The target is a transcriptional coactivator p15 (PC4) C-terminal domain-containing protein from Bacillales.

Target sequence: MEQLLKEMLSPSNQYKVQIIKRKDGLYTTEVYMWQEDSGYEYWSPIKKGLTLIETEESAVILAIEHLREYSGEIINL

Starting nanobody, numbered sequentially along the chain: EVQLVESGGGLVQAGGSLRLSCAASGFTLDNDLMGWYRQAPGKQRVVVASIWRFGNLAYSNSVKGRFTISRDNAKNTVYLQMNSLKPEDTAVYYCAKGDDYDNFLEEKGYDYWGQGTQVTVSS

Folding the sequences together gives this model.
């Protein structure tokens, strides 16, 4: 099955990225934004498209870049 | 065949707590879209809490801070911990399973439903 390898939050805690190992052995990232909307609160997926990555190391690097891109926040690692 | 069986409902005084359980069979619980819904007398069934993919959660503002959805994959069970109960929480509570992550706040996102368990909160 799919496996969550790591989850990272942006400094504001309003964005997060999850690094996922897929069933096919490749990796992907999923990016979420915190929403408080229409009487509900939840993490809303905001990354469009599928990104396939061959190694865990590369997936971590790309996850950091996705978190920067979608949040617009300074990510210091 | 997918089956969902709720338990843990009952009568409780306002301010009290209950823990609902949803025992799943016919599939192995992993990262499935799961939800708790409730239907109060004379009202439409509405989502209270959902959980999907790697612990992503949704809550109705009416239960935020009081209710917690969780799952235990080893027991194939989803839970709803209900604290600080109010009379307006009185309803039949349903467990639901779906796979439509775009509709996790809507009934159409869920394909399988339990029989429901009654929760009654007295003043």
């Amino acid at each position: 099955m799919e496996q969550l390898l790591k989850e990272m939050l942006s400094p504001s805690n309003q964005y997060k990225v999850q690094i996922i190992k897929r069933k096919d052995g490749l990796y992907t990232t999923e990016v979420y934004m915190w929403q408080e909307d229409s009487g509900y609160e939840y993490w809303s997926p905001i990354k469009k498209g599928l990104t396939l990555i061959e190694t865990e190391e590369s997936a971590v690097i790309l996850a950091i870049e996705h978190l920067r891109e979608y949040s617009g926040e300074i990510i210091n690692l | 065949e997918v089956q969902l069986v709720e338990s843990g409902g009952g009568l409780v005084q306002a301010g009290g707590s209950l823990r609902l359980s949803c025992a799943a069979s016919g599939f192995t619980l992993d990262n499935d879209l799961m939800g708790w819904y409730r239907q109060a007398p004379g009202k439409q069934r509405v989502v209270v809490a959902s959980i999907w993919r790697f612990g992503n959660l949704a809550y109705s503002n009416s239960v935020k801070g009081r209710f917690t959805i969780s799952r235990d994959n080893a027991k194939n069970t989803v839970y709803l911990q209900m604290n600080s109960l109010k009379p307006e929480d009185t309803a039949v509570y349903y467990c639901a399973k779906g796979d439509d992550y775009d509709n996790f706040l809507e009934e159409k996102g869920y394909d399988y439903w339990g029989q429901g368990t009654q929760v009654t909160v007295s003043s």

All structures and effects on binding described here come from computation rather than experiment.

## Trial 1

L57Y+A58V alters two neighbours in the binder's CDR2. L57 grazes target E41, Y42 and W43, while A58 rests on target Y42. The pair is expected to leave affinity about the same, so the starting design remains the running best. Both larger side chains keep the old contacts, suggesting that the extra bulk fits but adds little.

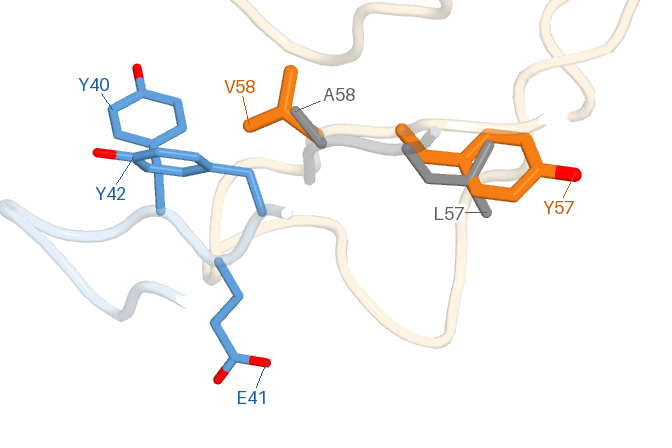
Binder A58V+L57Y with target Y40, E41 and Y42, showing old side chains in gray, new ones in orange and target residues in blue. Each close-up shows one of several predicted models, with close polar atoms joined by dashes; the discussion ignores those that don't recur across predictions.

## Trial 2

In N31S+F54N+F104Y, binder N31 starts at the edge of target E2, and binder F104 against target Y42. Binder F54 lies against target E2, Q3, L4 and I20, and its backbone hydrogen-bonds to target Q18. These changes are expected to reduce affinity. No reliable complex emerges, but a small, polar asparagine plausibly covers target L4 and I20 less well than a phenyl ring.

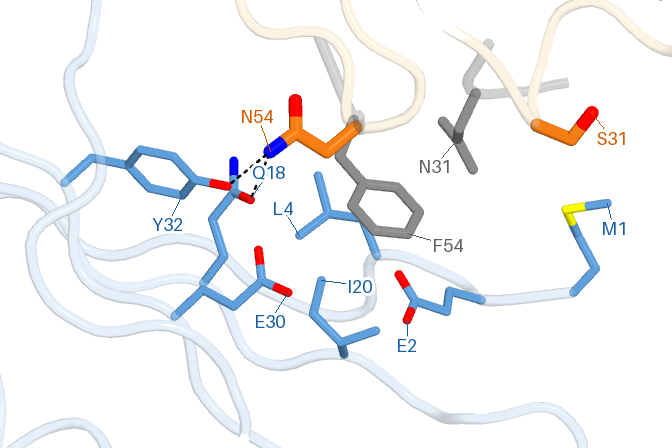
Binder F54N+N31S with target E2, L4, Q18 and I20.

## Trial 3

R53Y+F54S replaces the same ring along with binder R53, which forms salt bridges with target E2 and E30. Reduced affinity is expected. The binder's placement becomes uncertain; removing its F54 ring is again a possible cause, though the two changes cannot be separated.

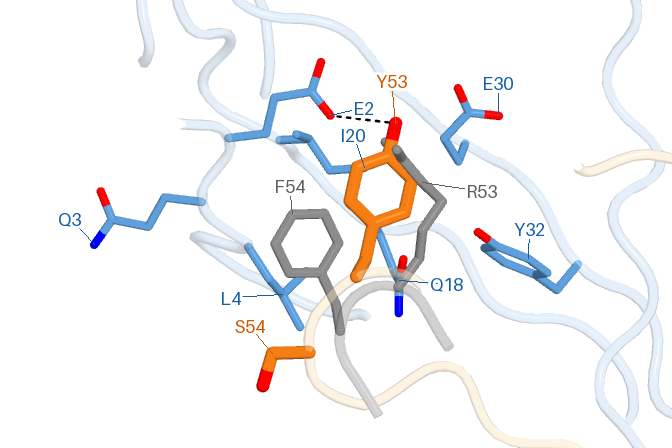
Binder R53Y+F54S with target E2, L4, I20 and E30.

## Trial 4

D30S+R53T changes binder D30, which has no lasting target contact, and the salt-bridging binder R53. This pair is also expected to reduce affinity, and it yields no dependable structure. A short, branched threonine may suit position 53 poorly, or D30S may disturb CDR1.

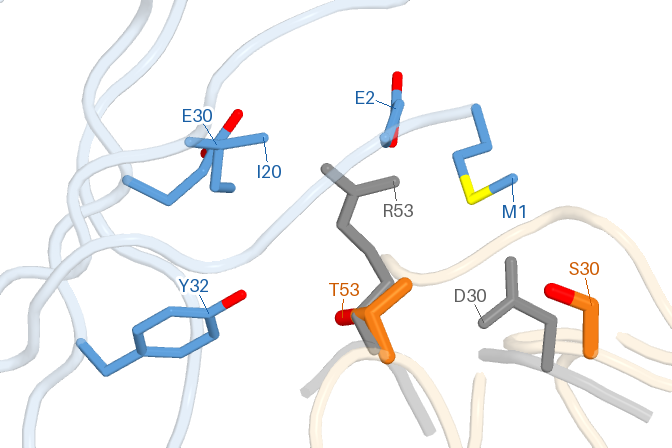
Binder R53T+D30S with target E2, E30 and Y32.

## Trial 5

N31G+L105M alters binder N31, beside target E2, and binder L105, a CDR3 residue nestled against target Y40 and Y42. The expected result is lower affinity. The new contacts cannot be assigned, but both replacements add flexibility, which could raise the cost of settling onto the target.

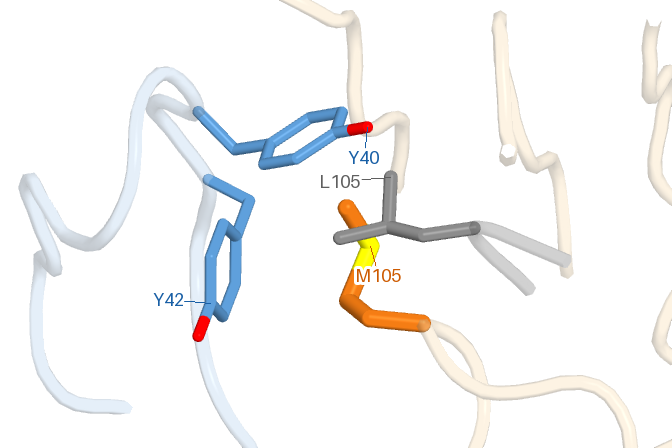
Binder L105M with target Y40 and Y42.

## Trial 6

W52Y+Y59L lies within the binder's CDR2. W52 lightly touches target Y32 and W43, and Y59 shares a backbone hydrogen bond with target E41. The pair is expected to enhance affinity and becomes the running best.

Binder Y52 only grazes target Y32, and binder L59 keeps the backbone bond. The gains appear elsewhere: the binder's L57 backbone and Y101 both hydrogen-bond to the backbone of target W43, and Y101 also meets target P45. The smaller side chains may let the two backbones settle together more closely.

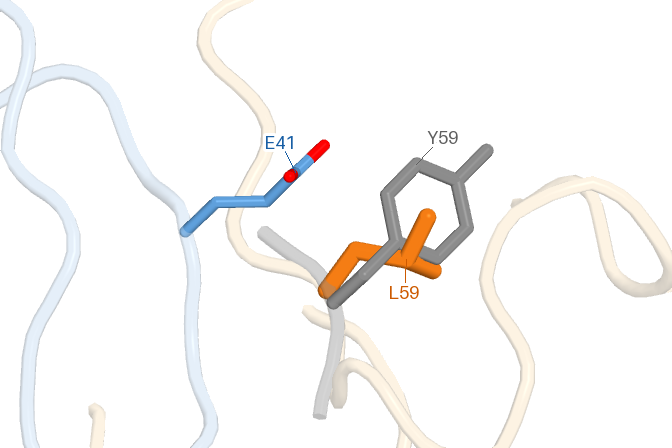
Binder Y59L with target E41.

## Trial 7

N31Q+Y101P changes binder N31, now hydrogen-bonded to target E2, and binder Y101, which contacts target W43 and P45. Affinity is expected to fall sharply.

Binder Q31 keeps its bond and leans on target E2, while binder P101 scarcely reaches target P45. Binder D102 gains a salt bridge with target K48, but binder N56 loses a hydrogen bond to target Q18. Proline restricts the backbone, so it may reshape CDR3 and unsettle the neighbouring interface.

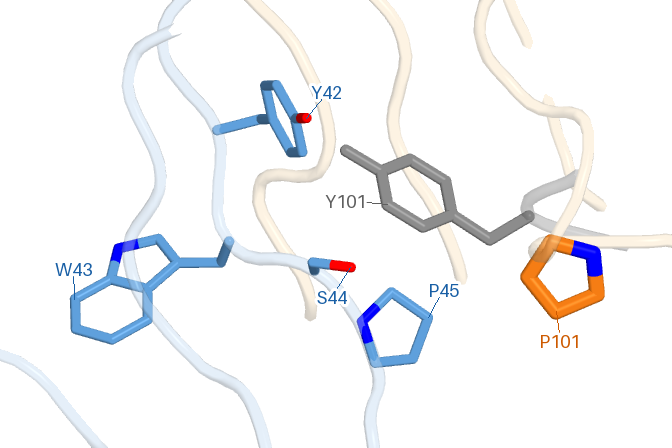
Binder Y101P with target Y42, W43, S44 and P45.

## Trial 8

In R53Y+L59Y+Y101H, binder R53 starts in a salt bridge with target E2. Binder L59 pairs with the backbone of target E41, and binder Y101 contacts target W43 and P45. Together the changes are expected to enhance affinity, and all are carried forward.

In the binder, Y53 just touches target Y32, Y59 keeps the backbone bond, and H101 has no stable contact. Binder N31 and Y52 gain hydrogen bonds to the backbones of target E2 and W43, respectively. These may outweigh the losses, which include binder F54's contact with target Q3 and L4 and binder L57's bond to target W43. The salt bridge appears dispensable in this setting.

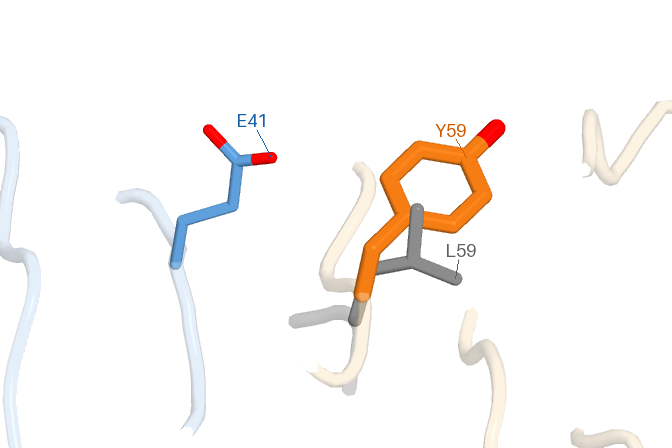
Binder L59Y with target E41.

## Trial 9

Y53R+F104P replaces binder Y53, at the fringe of target Y32, and binder F104, which lies against target Y42. The combination is expected to reduce affinity.

Binder R53 forms a salt bridge with target E30, and binder F54 regains target Q3 and L4. However, binder P104 leaves target Y42, and binder N31 and F54 lose their hydrogen bonds. The gains probably cannot repay the loss of these bonds and the aromatic contact.

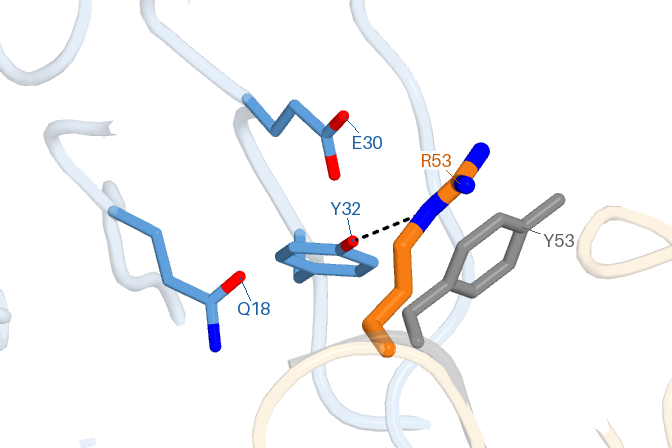
Binder Y53R with target Q18, E30 and Y32.

## Trial 10

Of the binder residues changed in N31D+K108D+G109T, only N31 steadily engages the target, through a hydrogen bond to the backbone of E2. Weaker binding is expected. That bond disappears, although binder Y53 settles against target Y32. Aspartate lacks asparagine's side-chain hydrogen-bond donor, and added negative charge may be unwelcome at this glutamate-rich site.

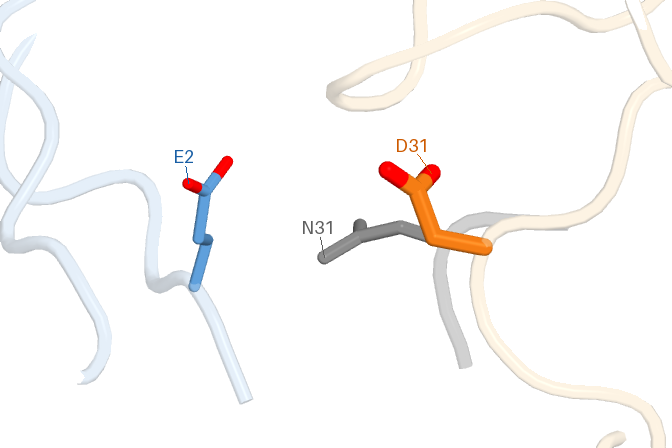
Binder N31D with target E2.

## Trial 11

N56D+L57Y+Y59E includes binder N56, which hydrogen-bonds to target K16, Q18 and Y32 and rests on the Y32 ring. Binder L57 grazes target E41 and Y42, and binder Y59 pairs with the E41 backbone. The set is expected to reduce affinity greatly. No trustworthy arrangement is found, but the new acids could disrupt the hydrogen-bond network and repel target E41.

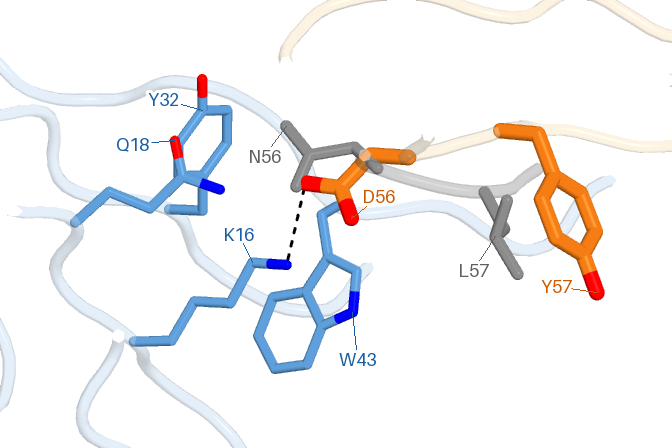
Binder N56D+L57Y with target K16, Q18, Y32 and W43.

## Trial 12

Y52W+N56E changes binder Y52, hydrogen-bonded to the backbone of target W43, and binder N56, with its network of polar contacts. A large drop in affinity is expected. The complex is too uncertain to inspect, though losing both the tyrosine hydroxyl and the compact amide is a plausible cause.

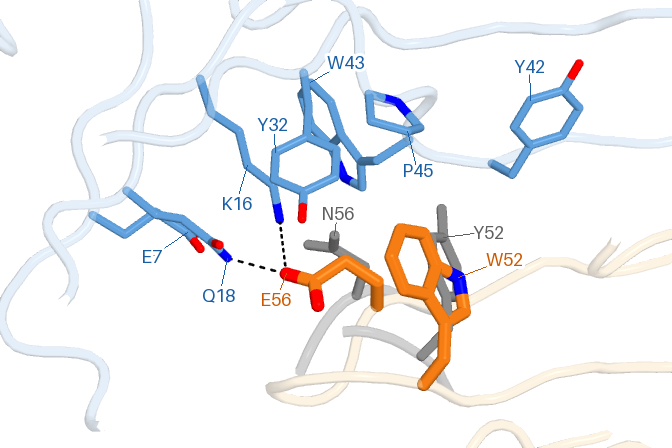
Binder N56E+Y52W with target E7, K16, Q18, Y32 and W43.

## Trial 13

Y52W+Y59D replaces binder residues that bond to the target backbone, at W43 and E41 respectively. This pair is expected to reduce affinity markedly, and no clear binding mode emerges. Binder N56 is untouched, so the trouble may be the bulkier ring, an acid beside target E41, or both.

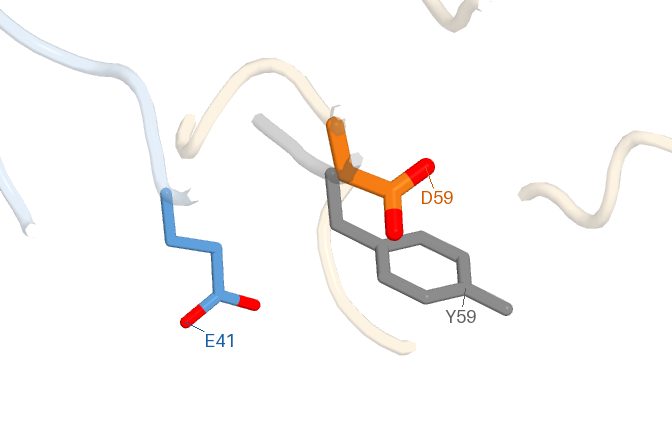
Binder Y59D with target E41.

## Trial 14

Y52I+N56T+Y59H alters both of those binder residues together with N56, the partner of target K16, Q18 and Y32. Much lower affinity is expected. The binder cannot be placed with confidence, but isoleucine has no hydroxyl to offer, and threonine probably cannot reproduce asparagine's bonding geometry.

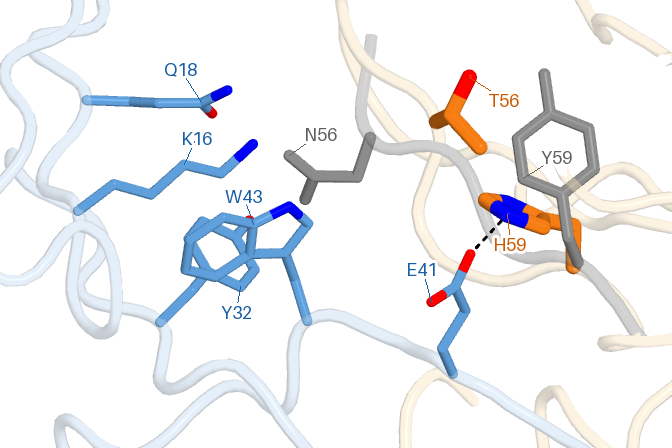
Binder N56T+Y59H with target K16, Q18, Y32 and E41.

## Trial 15

N31D+L105W changes binder N31, bonded to the backbone of target E2, and binder L105, seated against target Y40 and Y42. The changes are expected to reduce affinity substantially.

Binder D31 loses its contact, while binder W105 still meets both tyrosines. In the binder's framework, V47 loses its backbone hydrogen bond to target Y40, and N61 gains a bond to the backbone of target G39. The large indole may shift this end of the interface, compounding the loss at position 31.

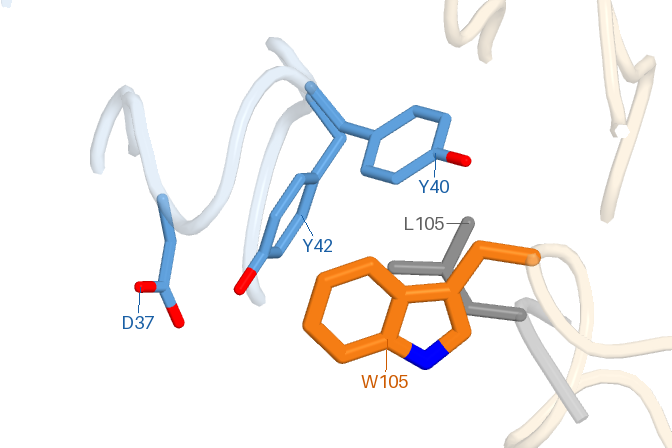
Binder L105W with target D37, Y40 and Y42.

## Trial 16

In F54S+N56E, binder F54 starts against target E2 and I20, its backbone bonded to target Q18, while binder N56 links target K16, Q18 and Y32. Affinity is expected to be far lower.

Binder S54 hydrogen-bonds to target Q18 and Y32 and still touches I20. Binder E56 forms a salt bridge with target K16 and keeps a bond to Q18, but lies close to target E7. Binder N31 and A58 lose their holds on target E2 and Y42. Repulsion between the glutamates and the missing ring probably outweigh the new polar contacts.

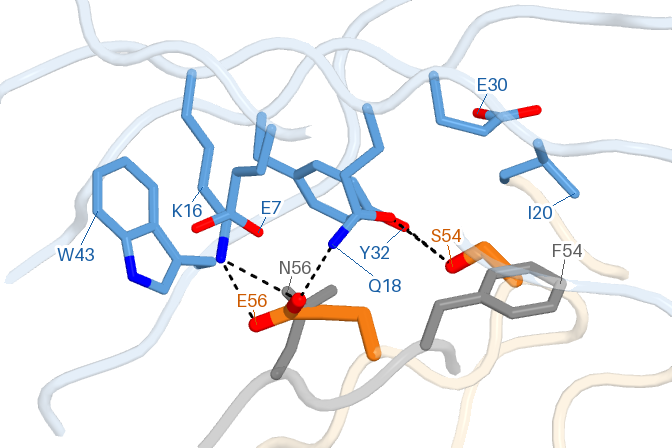
Binder N56E+F54S with target E7, K16, Q18, I20 and Y32.

## Trial 17

L57K+Y59L replaces binder L57, which brushes target E41 and Y42, and binder Y59, backbone-paired with target E41. The pair is expected to enhance affinity and becomes the running best. Binder K57 lightly touches target E41, Y42 and W43, and binder L59 preserves the backbone bond. These contacts do not explain the gain, though lysine may complement the acidic surface at a distance.

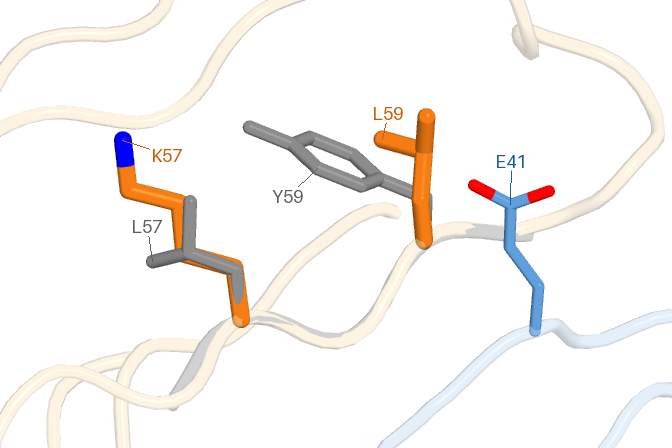
Binder Y59L+L57K with target E41.

## Trial 18

Y52V+F54S+N56L spans the binder's CDR2. Y52 bonds to the backbone of target W43, F54 covers target E2, L4 and I20, and N56 bonds to target K16, Q18 and Y32. A steep reduction in affinity is expected. Binder V52 disengages, binder S54 offers only a hydrogen bond to target Q18, and binder L56 merely skims target W43. Losing polar and nonpolar contacts together is the likely reason.

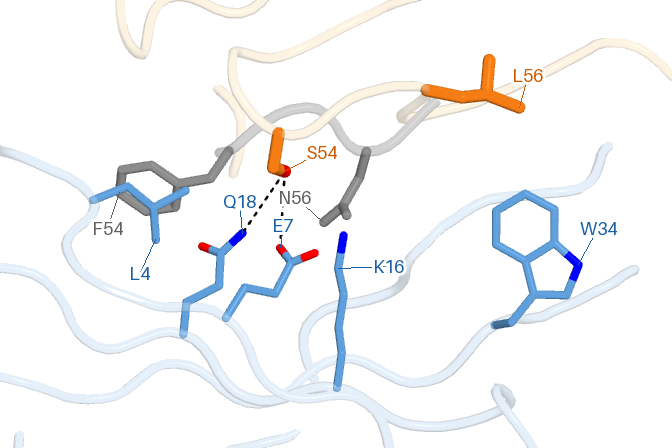
Binder N56L+F54S with target L4, E7, K16, Q18 and W34, the old binder overlaid on the new pose.

## What the target wants

The best design overall comes from trial 17 and carries W52Y+R53Y+L57K+Y59L+Y101H. It is expected to bind far more tightly than the starting design, although its modelled interface is only moderately certain.

Final sequence: EVQLVESGGGLVQAGGSLRLSCAASGFTLDNDLMGWYRQAPGKQRVVVASIYYFGNKALSNSVKGRFTISRDNAKNTVYLQMNSLKPEDTAVYYCAKGDDHDNFLEEKGYDYWGQGTQVTVSS

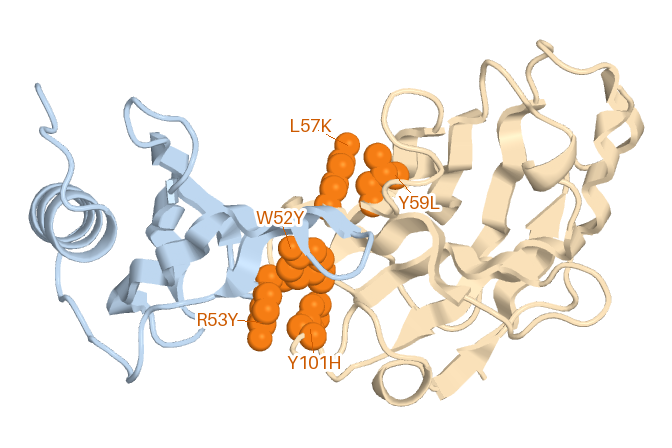
The final complex, with the target in pale blue, the binder in pale orange and side chains that differ from the start as orange spheres.

Every trial combines changes, so preferences at single positions are inferences. In the binder's CDR2, the predictions favor tyrosine at 52 to reach the backbone of target W43, and phenylalanine at 54 to cover target E2, L4 and I20. They favor the small, neutral amide of asparagine both at binder 56, among target K16, Q18 and Y32, and at binder 31, beside target E2.

The target's stretch from G39 to Y42 carries the rest of the interface. It meets the binder's aromatic F104 and aliphatic L105, along with A58, the backbone of residue 59, and framework residues V47, S60, N61 and K64, the last in a salt bridge with target E41. Binder position 59 accepts leucine or tyrosine, while Y53, K57 and H101 accompany predicted gains without making firm contacts.

The predictions argue against acids at binder positions 31, 56 and 59, small polar residues at 54, proline at 101 or 104, and methionine or tryptophan at 105. They favor preserving the aromatic contacts and the hydrogen bonds to the target's backbone, even when the alternative offers a new salt bridge.